The target is a DUF3060 domain-containing protein from Devosiaceae.

Target sequence: MRYLLPLAVLLALPMAAHAQTADAPAEDEVVIEGIGLSQNIPCEGRDIGIYGSGNKIDLTGTCGNVVVHGDSHQVSIEKAKALTLSGADHTVSSANIADLSVQTTGHVVTATLDGNGAPAKVQVNGAEQTLNLTLASETSIDIAGTDQVVNWSLADGVAEPKIEIGGIDNAVNRIP

Starting minibinder: MKYKLTKKERKKFLRVLKKLVEKLKERGLDPSEVVKIVEDMEKGKHDEVDDIDDIFANVLKKYKV

Predicted starting complex, target first:
């Protein structure tokens, strides 16, 4: 009796979803959804969606828009146009990002901001996030919420960022 | 497409919102809107990511240091 797919085959179905790189331009998003998956994905200009819990994802090359939902993901990004974090307790690094939006709670982000000829943007809302930022181009930073910690440093020759701080118990620190 | 909260997300969001209630009380601010949200979430409401992002953004924007 072989009507039940092996659990490994069912896990392969979610992994086959990321192979949908041949989708039309309107559907060229790669979706990773699972629990405790570990994957290395070449972006190739595509948008990326990460869902579920506890996934470890390494994104190489240049990504479009990256969204991370759920909880407790570990995501490493070489380069992306935009990154949006939602949910809880993600740990994310990006070596190059133009637009960073950090929402909800508990995220730890390490990123280099580069607008590629336009101003870069950082928006932090919610609670209990920690951001460690290197500003490689002109950047605006908007922080709201509670118990946010934003540490930023400036690459050589970059103008100081425009920073707006609201909310309660937030800390914004220039390093060094 | 709306995405449902995980159990860990929901638990964390409740803990954070309850902490905000205490911060508001400590500062002499009215916590009633946040208390209502906590009560609704404990009843199983606000179980989608877009709802929670909007709640955090709108609620937290109202309070000054």
């Amino acid at each position: 009796m072989r009507y039940l797919l092996p659990l490994a085959v069912l896990l392969a179905l979610p992994m086959a979803a990321h192979a949908q790189t041949a989708d039309a331009p309107a559907e060229d998003e790669v979706v990773i959804e699972g629990i405790g998956l570990s994957q290395n994905i070449p972006c190739e200009g595509r948008d990326i969606g990460i869902y579920g819990s506890g996934n470890k994802i390494d994104l190489t090359g240049t990504c479009g828009n990256v969204v991370v939902h759920g909880d407790s993901h570990q995501v490493s990004i070489e380069k992306a146009k935009a990154l949006t974090l939602s949910g809880a307790d993600h740990t994310v690094s990006s070596a190059n990002i133009a637009d960073l939006s950090v929402q909800t709670t508990g995220h730890v982000v390490t990123a280099t901001l580069d607008g590629n000829g336009a101003p870069a943007k950082v928006q932090v809302n919610g609670a209990e996030q920690t951001l460690n930022l290197t500003l490689a181009s002109e950047t605006s930073i908007d922080i709201a919420g509670t118990d946010q910690v934003v540490n930023w440093s400036l690459a050589d020759g970059v103008a100081e960022p425009k920073i707006e701080i609201g909310g309660i118990d937030n800390a914004v620190n220039r390093i060094p | 497409m709306k995405y449902k909260l995980t159990k860990k997300e929901r638990k964390k969001f409740l803990r954070v919102l309850k902490k905000l209630v205490e911060k508001l009380k400590e500062r002499g601010l009215d916590p009633s809107e946040v208390v209502k949200i906590v009560e609704d979430m404990e009843k199983g409401k606000h179980d989608e990511v877009d709802d929670i992002d909007d709640i955090f953004a709108n609620v937290l924007k109202k309070y000054k240091v």

All structures and binding effects here are computed rather than measured, and they may be mistaken.

## Candidate 1

Problem: Predict how affinity shifts with aspartate in place of the binder's Tyr3 and valine in place of its Leu24.

Solution: Downward; affinity likely drops. Tyr3, in the opening loop, rests against the target's Tyr51 and His69 and hydrogen-bonds to the Gly52 backbone. The smaller aspartate keeps only Tyr51. Leu24, in helix 1, only grazes the target, so the lost ring is the likelier cause. The starting design remains the parent sequence, the best so far, on which new edits are made.

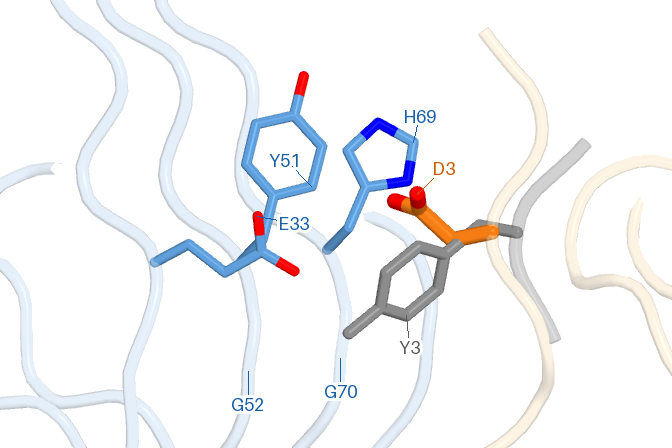
Aspartate (orange, new) in place of Tyr3 (gray, old), with target residues Tyr51, Gly52 and His69 in blue. Each close-up shows one of several predicted models, with close polar atoms joined by dashes; only those that persist from model to model count as bonds in the text.

## Candidate 2

Problem: Is predicted binding diminished with tyrosine in place of the binder's Lys8 and arginine in place of its Lys64?

Solution: No; it is enhanced. Lys8, in helix 1, touches only the target's Asp71. Tyrosine extends across Ala88 and Asp89 too, and hydrogen-bonds to Asp89, a plausible source of the gain. Either residue at position 64 merely brushes the target's Gly167. Both edits enter the parent sequence.

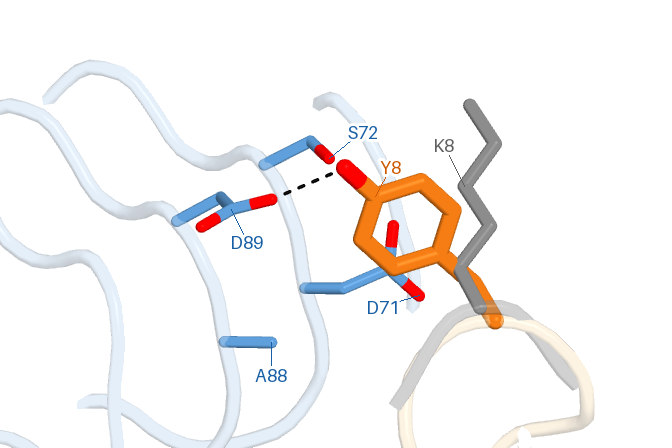
Tyrosine in place of Lys8, with target Asp71, Ala88 and Asp89.

## Candidate 3

Problem: Any predicted binding penalty from threonine in place of the binder's Leu24 and glutamate in place of its Asp53?

Solution: Yes, a penalty. Asp53, in helix 3, hydrogen-bonds to the target's Ser86 and Thr104. The longer glutamate keeps the Ser86 bond but only leans on Thr104 and Gln103, suggesting that aspartate's reach fits better. Position 24 stays marginal to the interface, though it could share the blame. Both edits are dropped.

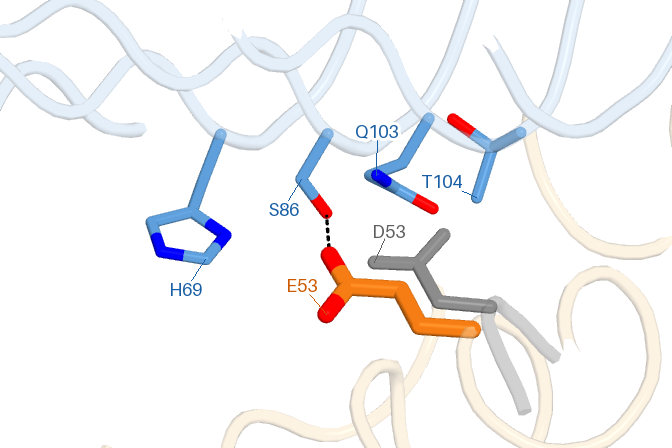
Glutamate in place of Asp53, with target Ser86, Gln103 and Thr104.

## Candidate 4

Problem: If you tried glutamine in place of the binder's Val49, what binding outcome would you anticipate?

Solution: Essentially no predicted change. This helix 3 position gives up contact with the target's His69 for contact and a hydrogen bond with Ser86, apparently an even exchange. The parent sequence keeps valine.

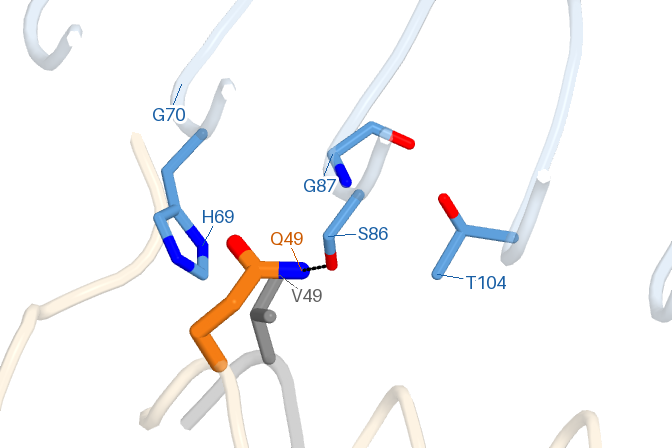
Glutamine in place of Val49, with target His69 and Ser86.

## Candidate 5

Problem: Is the binder likely to be stickier with phenylalanine in place of its Tyr8 and alanine in place of both Glu9 and Lys12?

Solution: No, likely less sticky. Phenylalanine preserves the ring contacts but cannot hydrogen-bond to the target's Asp89. Removing Lys12 erases salt bridges to the target's Asp89 and Glu128. Ala9 ends a like-charge encounter with the target's Asp71 but loses Gly70. The missing polar bonds probably outweigh that relief, and all three edits are discarded.

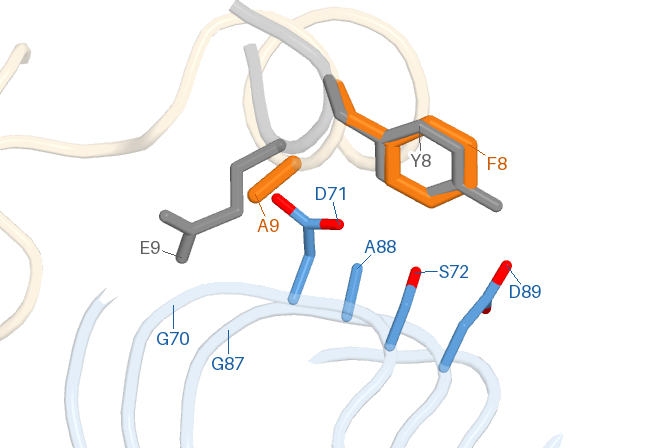
Phenylalanine in place of Tyr8 and alanine in place of Glu9, with target Gly70, Asp71 and Asp89.

## Candidate 6

Problem: Predict how affinity shifts with asparagine in place of the binder's Phe56, serine in place of Leu60 and histidine in place of Tyr63.

Solution: Sharply downward; affinity likely drops a long way. These helix 3 residues cover the target's Gly126, Gly145 and Ile168. Asn56 still meets Gly126, but Ser60 replaces leucine's packing with a hydrogen bond to the Gly145 backbone. His63 loses both the backbone bond to the target's Gly167 and firm contact with Ile168. This surface seems to need large, water-avoiding side chains. The parent sequence stands.

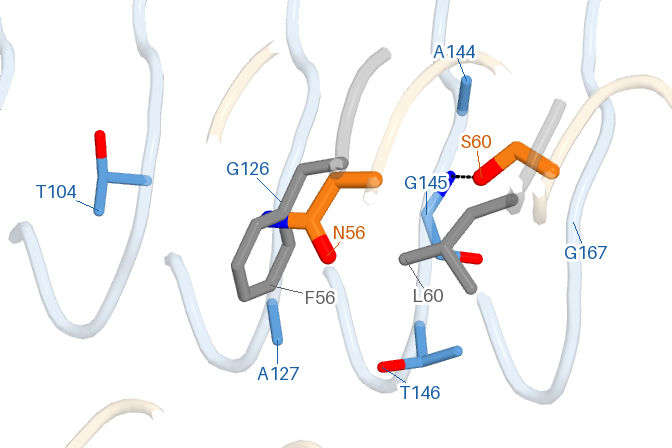
Serine in place of Leu60 and asparagine in place of Phe56, with target Gly126 and Gly145.

## Candidate 7

Problem: Is predicted binding diminished with glutamate in place of the binder's Tyr8, valine in place of Glu9 and asparagine in place of Ala57?

Solution: Yes, diminished. Glu8 makes no lasting contact, perhaps repelled by the target's Asp71 and Asp89. Val9 moves from the target's Gly70 and Gly87 to Asp71 and Ala88, and the binder's Lys12 loses its bridge to target Glu128. A new hydrogen bond from Asn57 to the target's Gln103 evidently cannot compensate. No edit is kept.

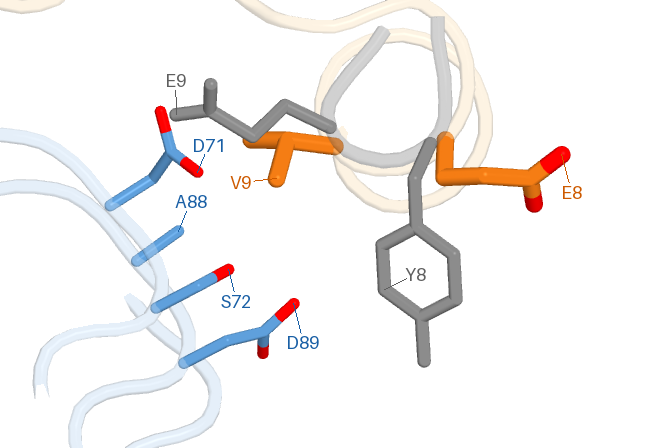
Valine in place of Glu9 and glutamate in place of Tyr8, with target Asp71, Ala88 and Asp89 and the old binder overlaid on the new pose.

## Candidate 8

Problem: Any predicted binding penalty from tryptophan in place of the binder's Glu9?

Solution: Yes, there is a cost. Tryptophan leaves the target's Gly70 and Gly87 to lie on Asp71, Ala88 and Asp89, hydrogen-bonding to Asp71. Meanwhile the binder's Tyr8 loses the target's Asp71 and Ala88, and its Thr6 loses a hydrogen bond to Asp71. The bulky ring appears to displace useful neighbours, and it is not retained.

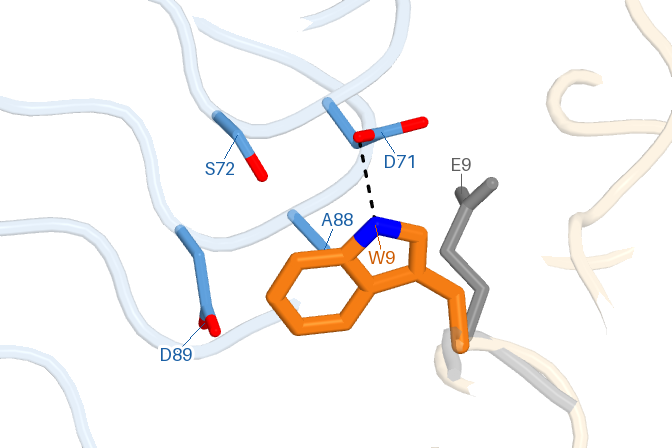
Tryptophan in place of Glu9, with target Asp71, Ala88 and Asp89 and the old binder overlaid on the new pose.

## Candidate 9

Problem: What binding outcome would you anticipate from histidine in place of the binder's Leu20 and arginine in place of its Val65?

Solution: About the same predicted binding. His20, in helix 1, settles against the target's Thr146 and Ile168, which leucine only skims. Arg65, at the chain's end, gives up Ile168 but keeps the backbone hydrogen bond to the target's Gly167. Gain and loss may cancel. The parent sequence is unchanged.

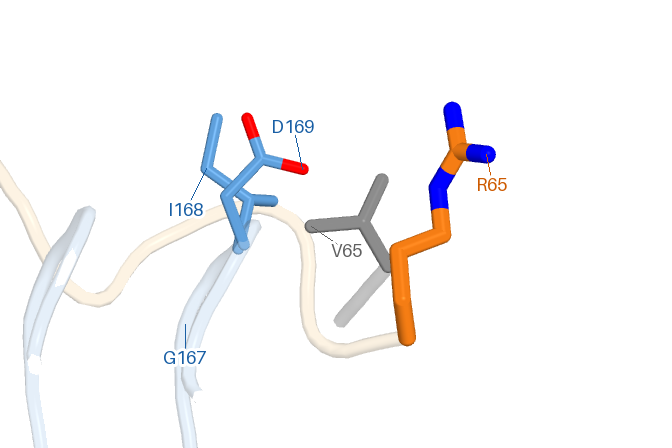
Arginine in place of Val65, with target Gly167 and Ile168.

## Candidate 10

Problem: Is phenylalanine in place of the binder's Leu60 likely to make it stickier?

Solution: Yes, likely stickier. Leucine covers the target's Gly126 and Gly145, and phenylalanine adds Ala127 and Thr146, although the binder's Phe56 loses Gly126. Glycines leave the backbone exposed, which probably suits a broad, flat ring. Phe60 joins the parent sequence.

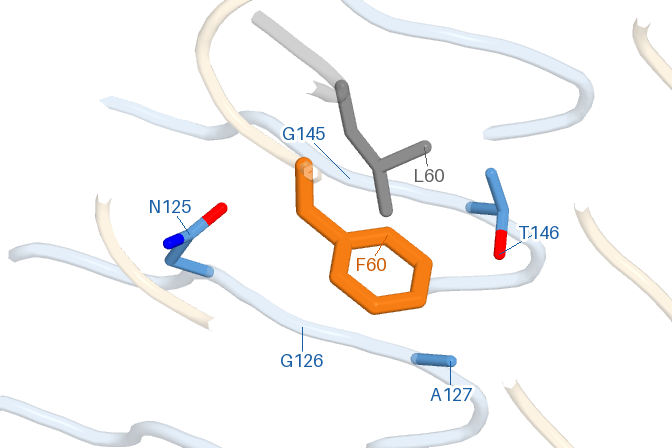
Phenylalanine in place of Leu60, with target Gly126, Ala127, Gly145 and Thr146.

## Candidate 11

Problem: Predict how affinity shifts with methionine in place of the binder's Glu9, glutamine in place of Val49 and tyrosine in place of Ala57.

Solution: Upward; affinity likely rises. Met9 lies on the target's Gly70 and Asp71 without glutamate's opposing negative charge. Gln49 keeps valine's contact with the target's His69 and adds hydrogen bonds to His69, Ser86 and the Gly70 backbone. Tyr57, like alanine, hardly reaches the target. Glutamine alone made no predicted difference in candidate 4, so the gain may depend on the combination. All three edits enter the parent sequence.

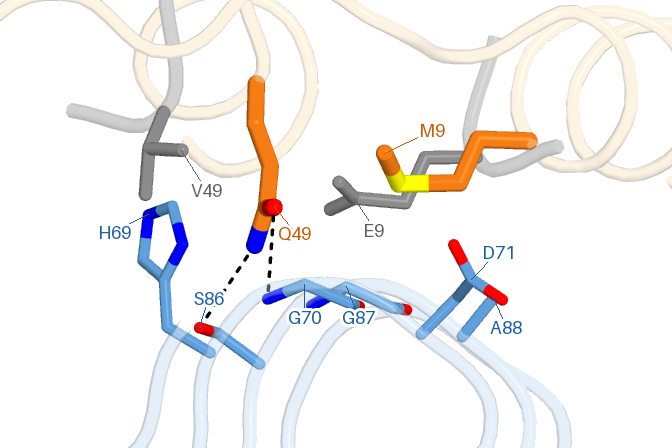
Glutamine in place of Val49 and methionine in place of Glu9, with target His69, Gly70, Asp71 and Ser86.

## Candidate 12

Problem: Is predicted binding diminished with asparagine in place of the binder's Thr6?

Solution: No, it is undiminished, and no better. Thr6, in the opening loop, now only skims the target's Ser53 and Asp71. Asparagine hydrogen-bonds to Asp71, but such a bond may do little more than replace one to water. Threonine stays.

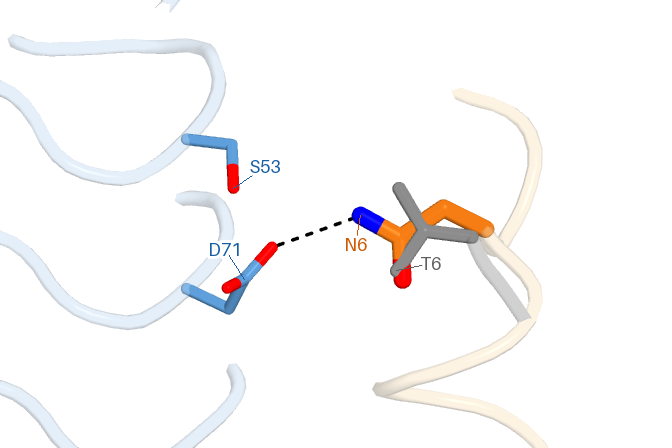
Asparagine in place of Thr6, with target Ser53 and Asp71.

## Candidate 13

Problem: Any predicted binding penalty from glutamate in place of the binder's Met9, isoleucine in place of Phe13 and leucine in place of Phe60?

Solution: Yes, a large one. Glu9 again brings negative charge near the target's Asp71. Phe13, in helix 1, spans the target's Gly87, Ala88, Thr104 and Thr105, whereas isoleucine reaches only Thr104. Leu60 surrenders the target's Ala127 and Thr146. Shrinking both rings probably matters, though the three effects cannot be separated. The parent sequence stands.

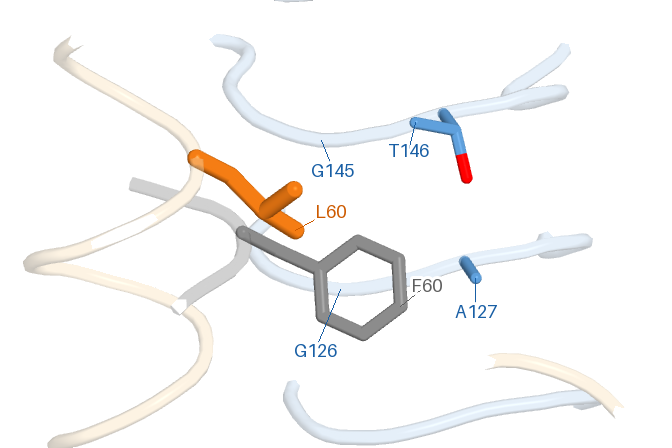
Leucine in place of Phe60, with target Gly126, Ala127, Gly145 and Thr146.

## Candidate 14

Problem: If you tried proline in place of the binder's Lys4 and glutamate in place of its Asp50, what binding outcome would you anticipate?

Solution: Essentially no predicted change. Loop position 4 has no lasting contact either way, and both acids at position 50, in helix 3, hydrogen-bond to the target's His69. Neither edit is adopted.

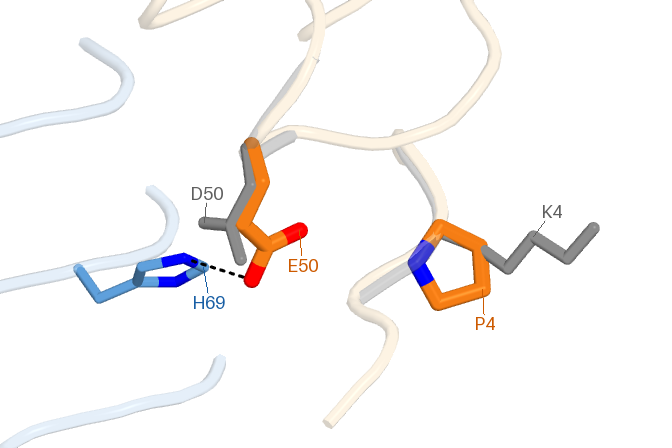
Glutamate in place of Asp50 and proline in place of Lys4, with target His69.

## Candidate 15

Problem: Is glutamine in place of the binder's Tyr57 likely to make it stickier?

Solution: No, likely unchanged. Tyrosine grazes the target's Gln103, Gln123 and Asn125, while glutamine rests on Gln103 and forms a backbone hydrogen bond with Asn125. The ring therefore seems dispensable, though the parent sequence keeps it.

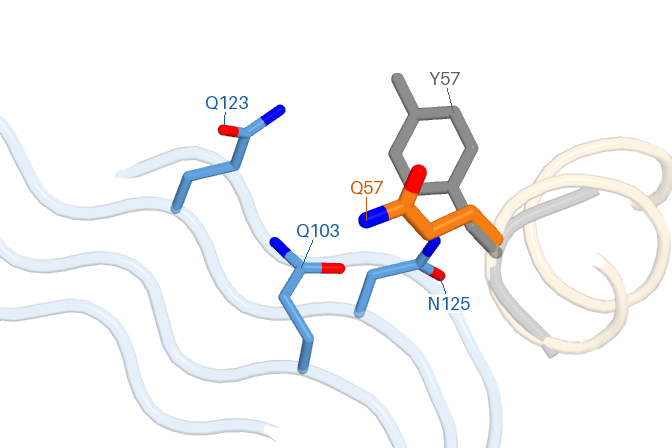
Glutamine in place of Tyr57, with target Gln103, Gln123 and Asn125.

## Candidate 16

Problem: Predict how affinity shifts with glycine in place of the binder's Met1.

Solution: In neither direction; affinity is likely unchanged. Neither residue holds a contact with the target from this end of the chain. Methionine stays.

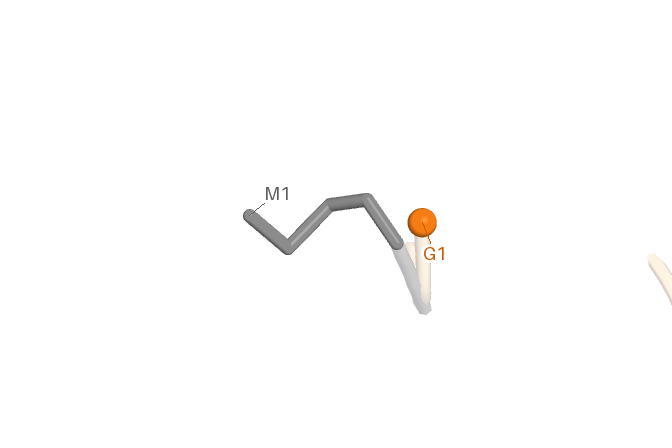
Glycine in place of Met1, with no target residue near enough to draw.

## Candidate 17

Problem: Is predicted binding diminished with asparagine in place of the binder's Thr6, isoleucine in place of Leu29 and glutamate in place of Val35?

Solution: No, it holds about level. Asn6 again hydrogen-bonds to the target's Asp71, while the binder's Tyr63 loses its backbone bond to target Gly167. Positions 29, in a loop, and 35, in helix 2, stay off the interface. The edits are set aside.

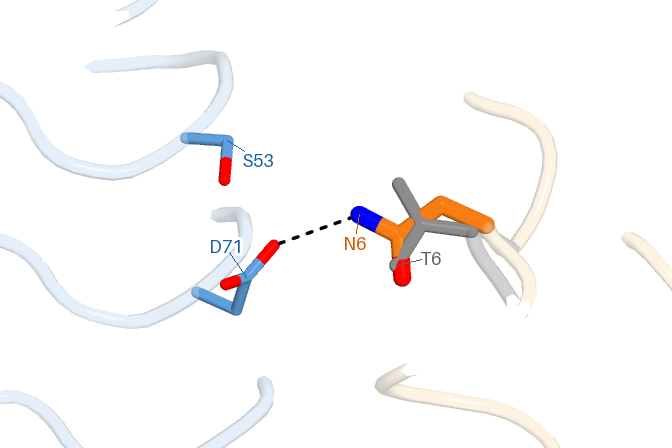
Asparagine in place of Thr6, with target Ser53 and Asp71.

## Candidate 18

Problem: Any predicted binding penalty from glutamate in place of the binder's Asp50 and lysine in place of its Arg64?

Solution: None, and no bonus either. Glu50 preserves the hydrogen bond to the target's His69. Arg64, in the closing loop, now forms a salt bridge with the target's Asp142, while lysine only brushes Gly167. That bridge seems to add little, which points to Tyr8 as the useful edit in candidate 2. The parent sequence is unchanged.

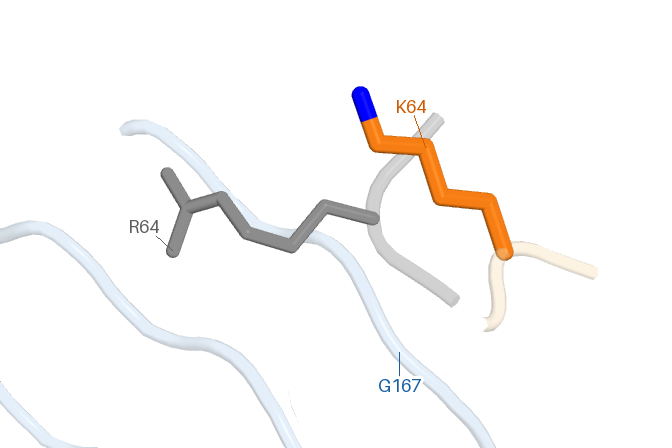
Lysine in place of Arg64, with target Gly167 and the old binder overlaid on the new pose.

## The resulting design

Candidate 11 is the best overall, with a confidently modelled interface and far better predicted binding than the starting design. It carries the new residues Tyr8, Met9, Gln49, Tyr57, Phe60 and Arg64.

Final sequence: MKYKLTKYMRKKFLRVLKKLVEKLKERGLDPSEVVKIVEDMEKGKHDEQDDIDDIFYNVFKKYRV

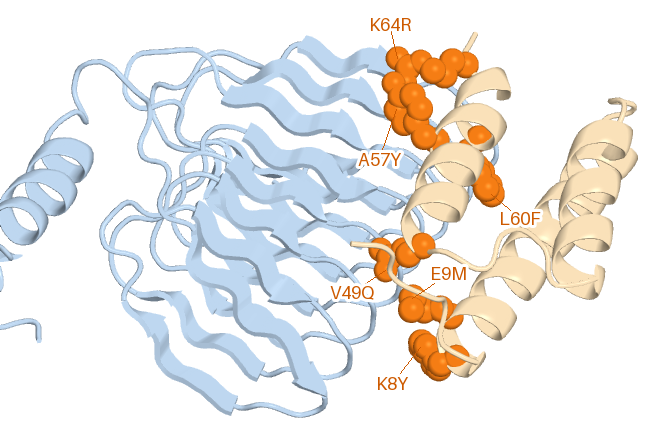
The final complex, with the target pale blue, the binder pale orange and side chains that differ from the start as orange spheres.

The predictions favor aromatic rings from helices 1 and 3 over the target's glycine-rich loops. The clearest case is the binder's Phe60, on target Gly126, Ala127, Gly145 and Thr146. Grouped edits also support the binder's Phe13 and Phe56 near target Thr104, Tyr63 on target Ile168, and Tyr3 on target Tyr51 and His69.

Along the target's acidic stretch, they favor tyrosine at binder position 8 and lysine at 12, both engaging target Asp89. The binder's Arg15, Lys19, Lys23 and Arg27, never edited, form further salt bridges among target Glu128, Asp147 and Asp169. Flexible, uncharged methionine appears to suit binder position 9, while the binder's Gln49 and short Asp53 supply hydrogen bonds around target His69, Ser86 and Thr104.

The predictions argue against acids facing the target's Asp71 and Asp89, tryptophan crowding binder position 9, and smaller or more polar replacements for the interface rings. They show little reward for a lone added hydrogen bond, or for editing residues that never meet the target.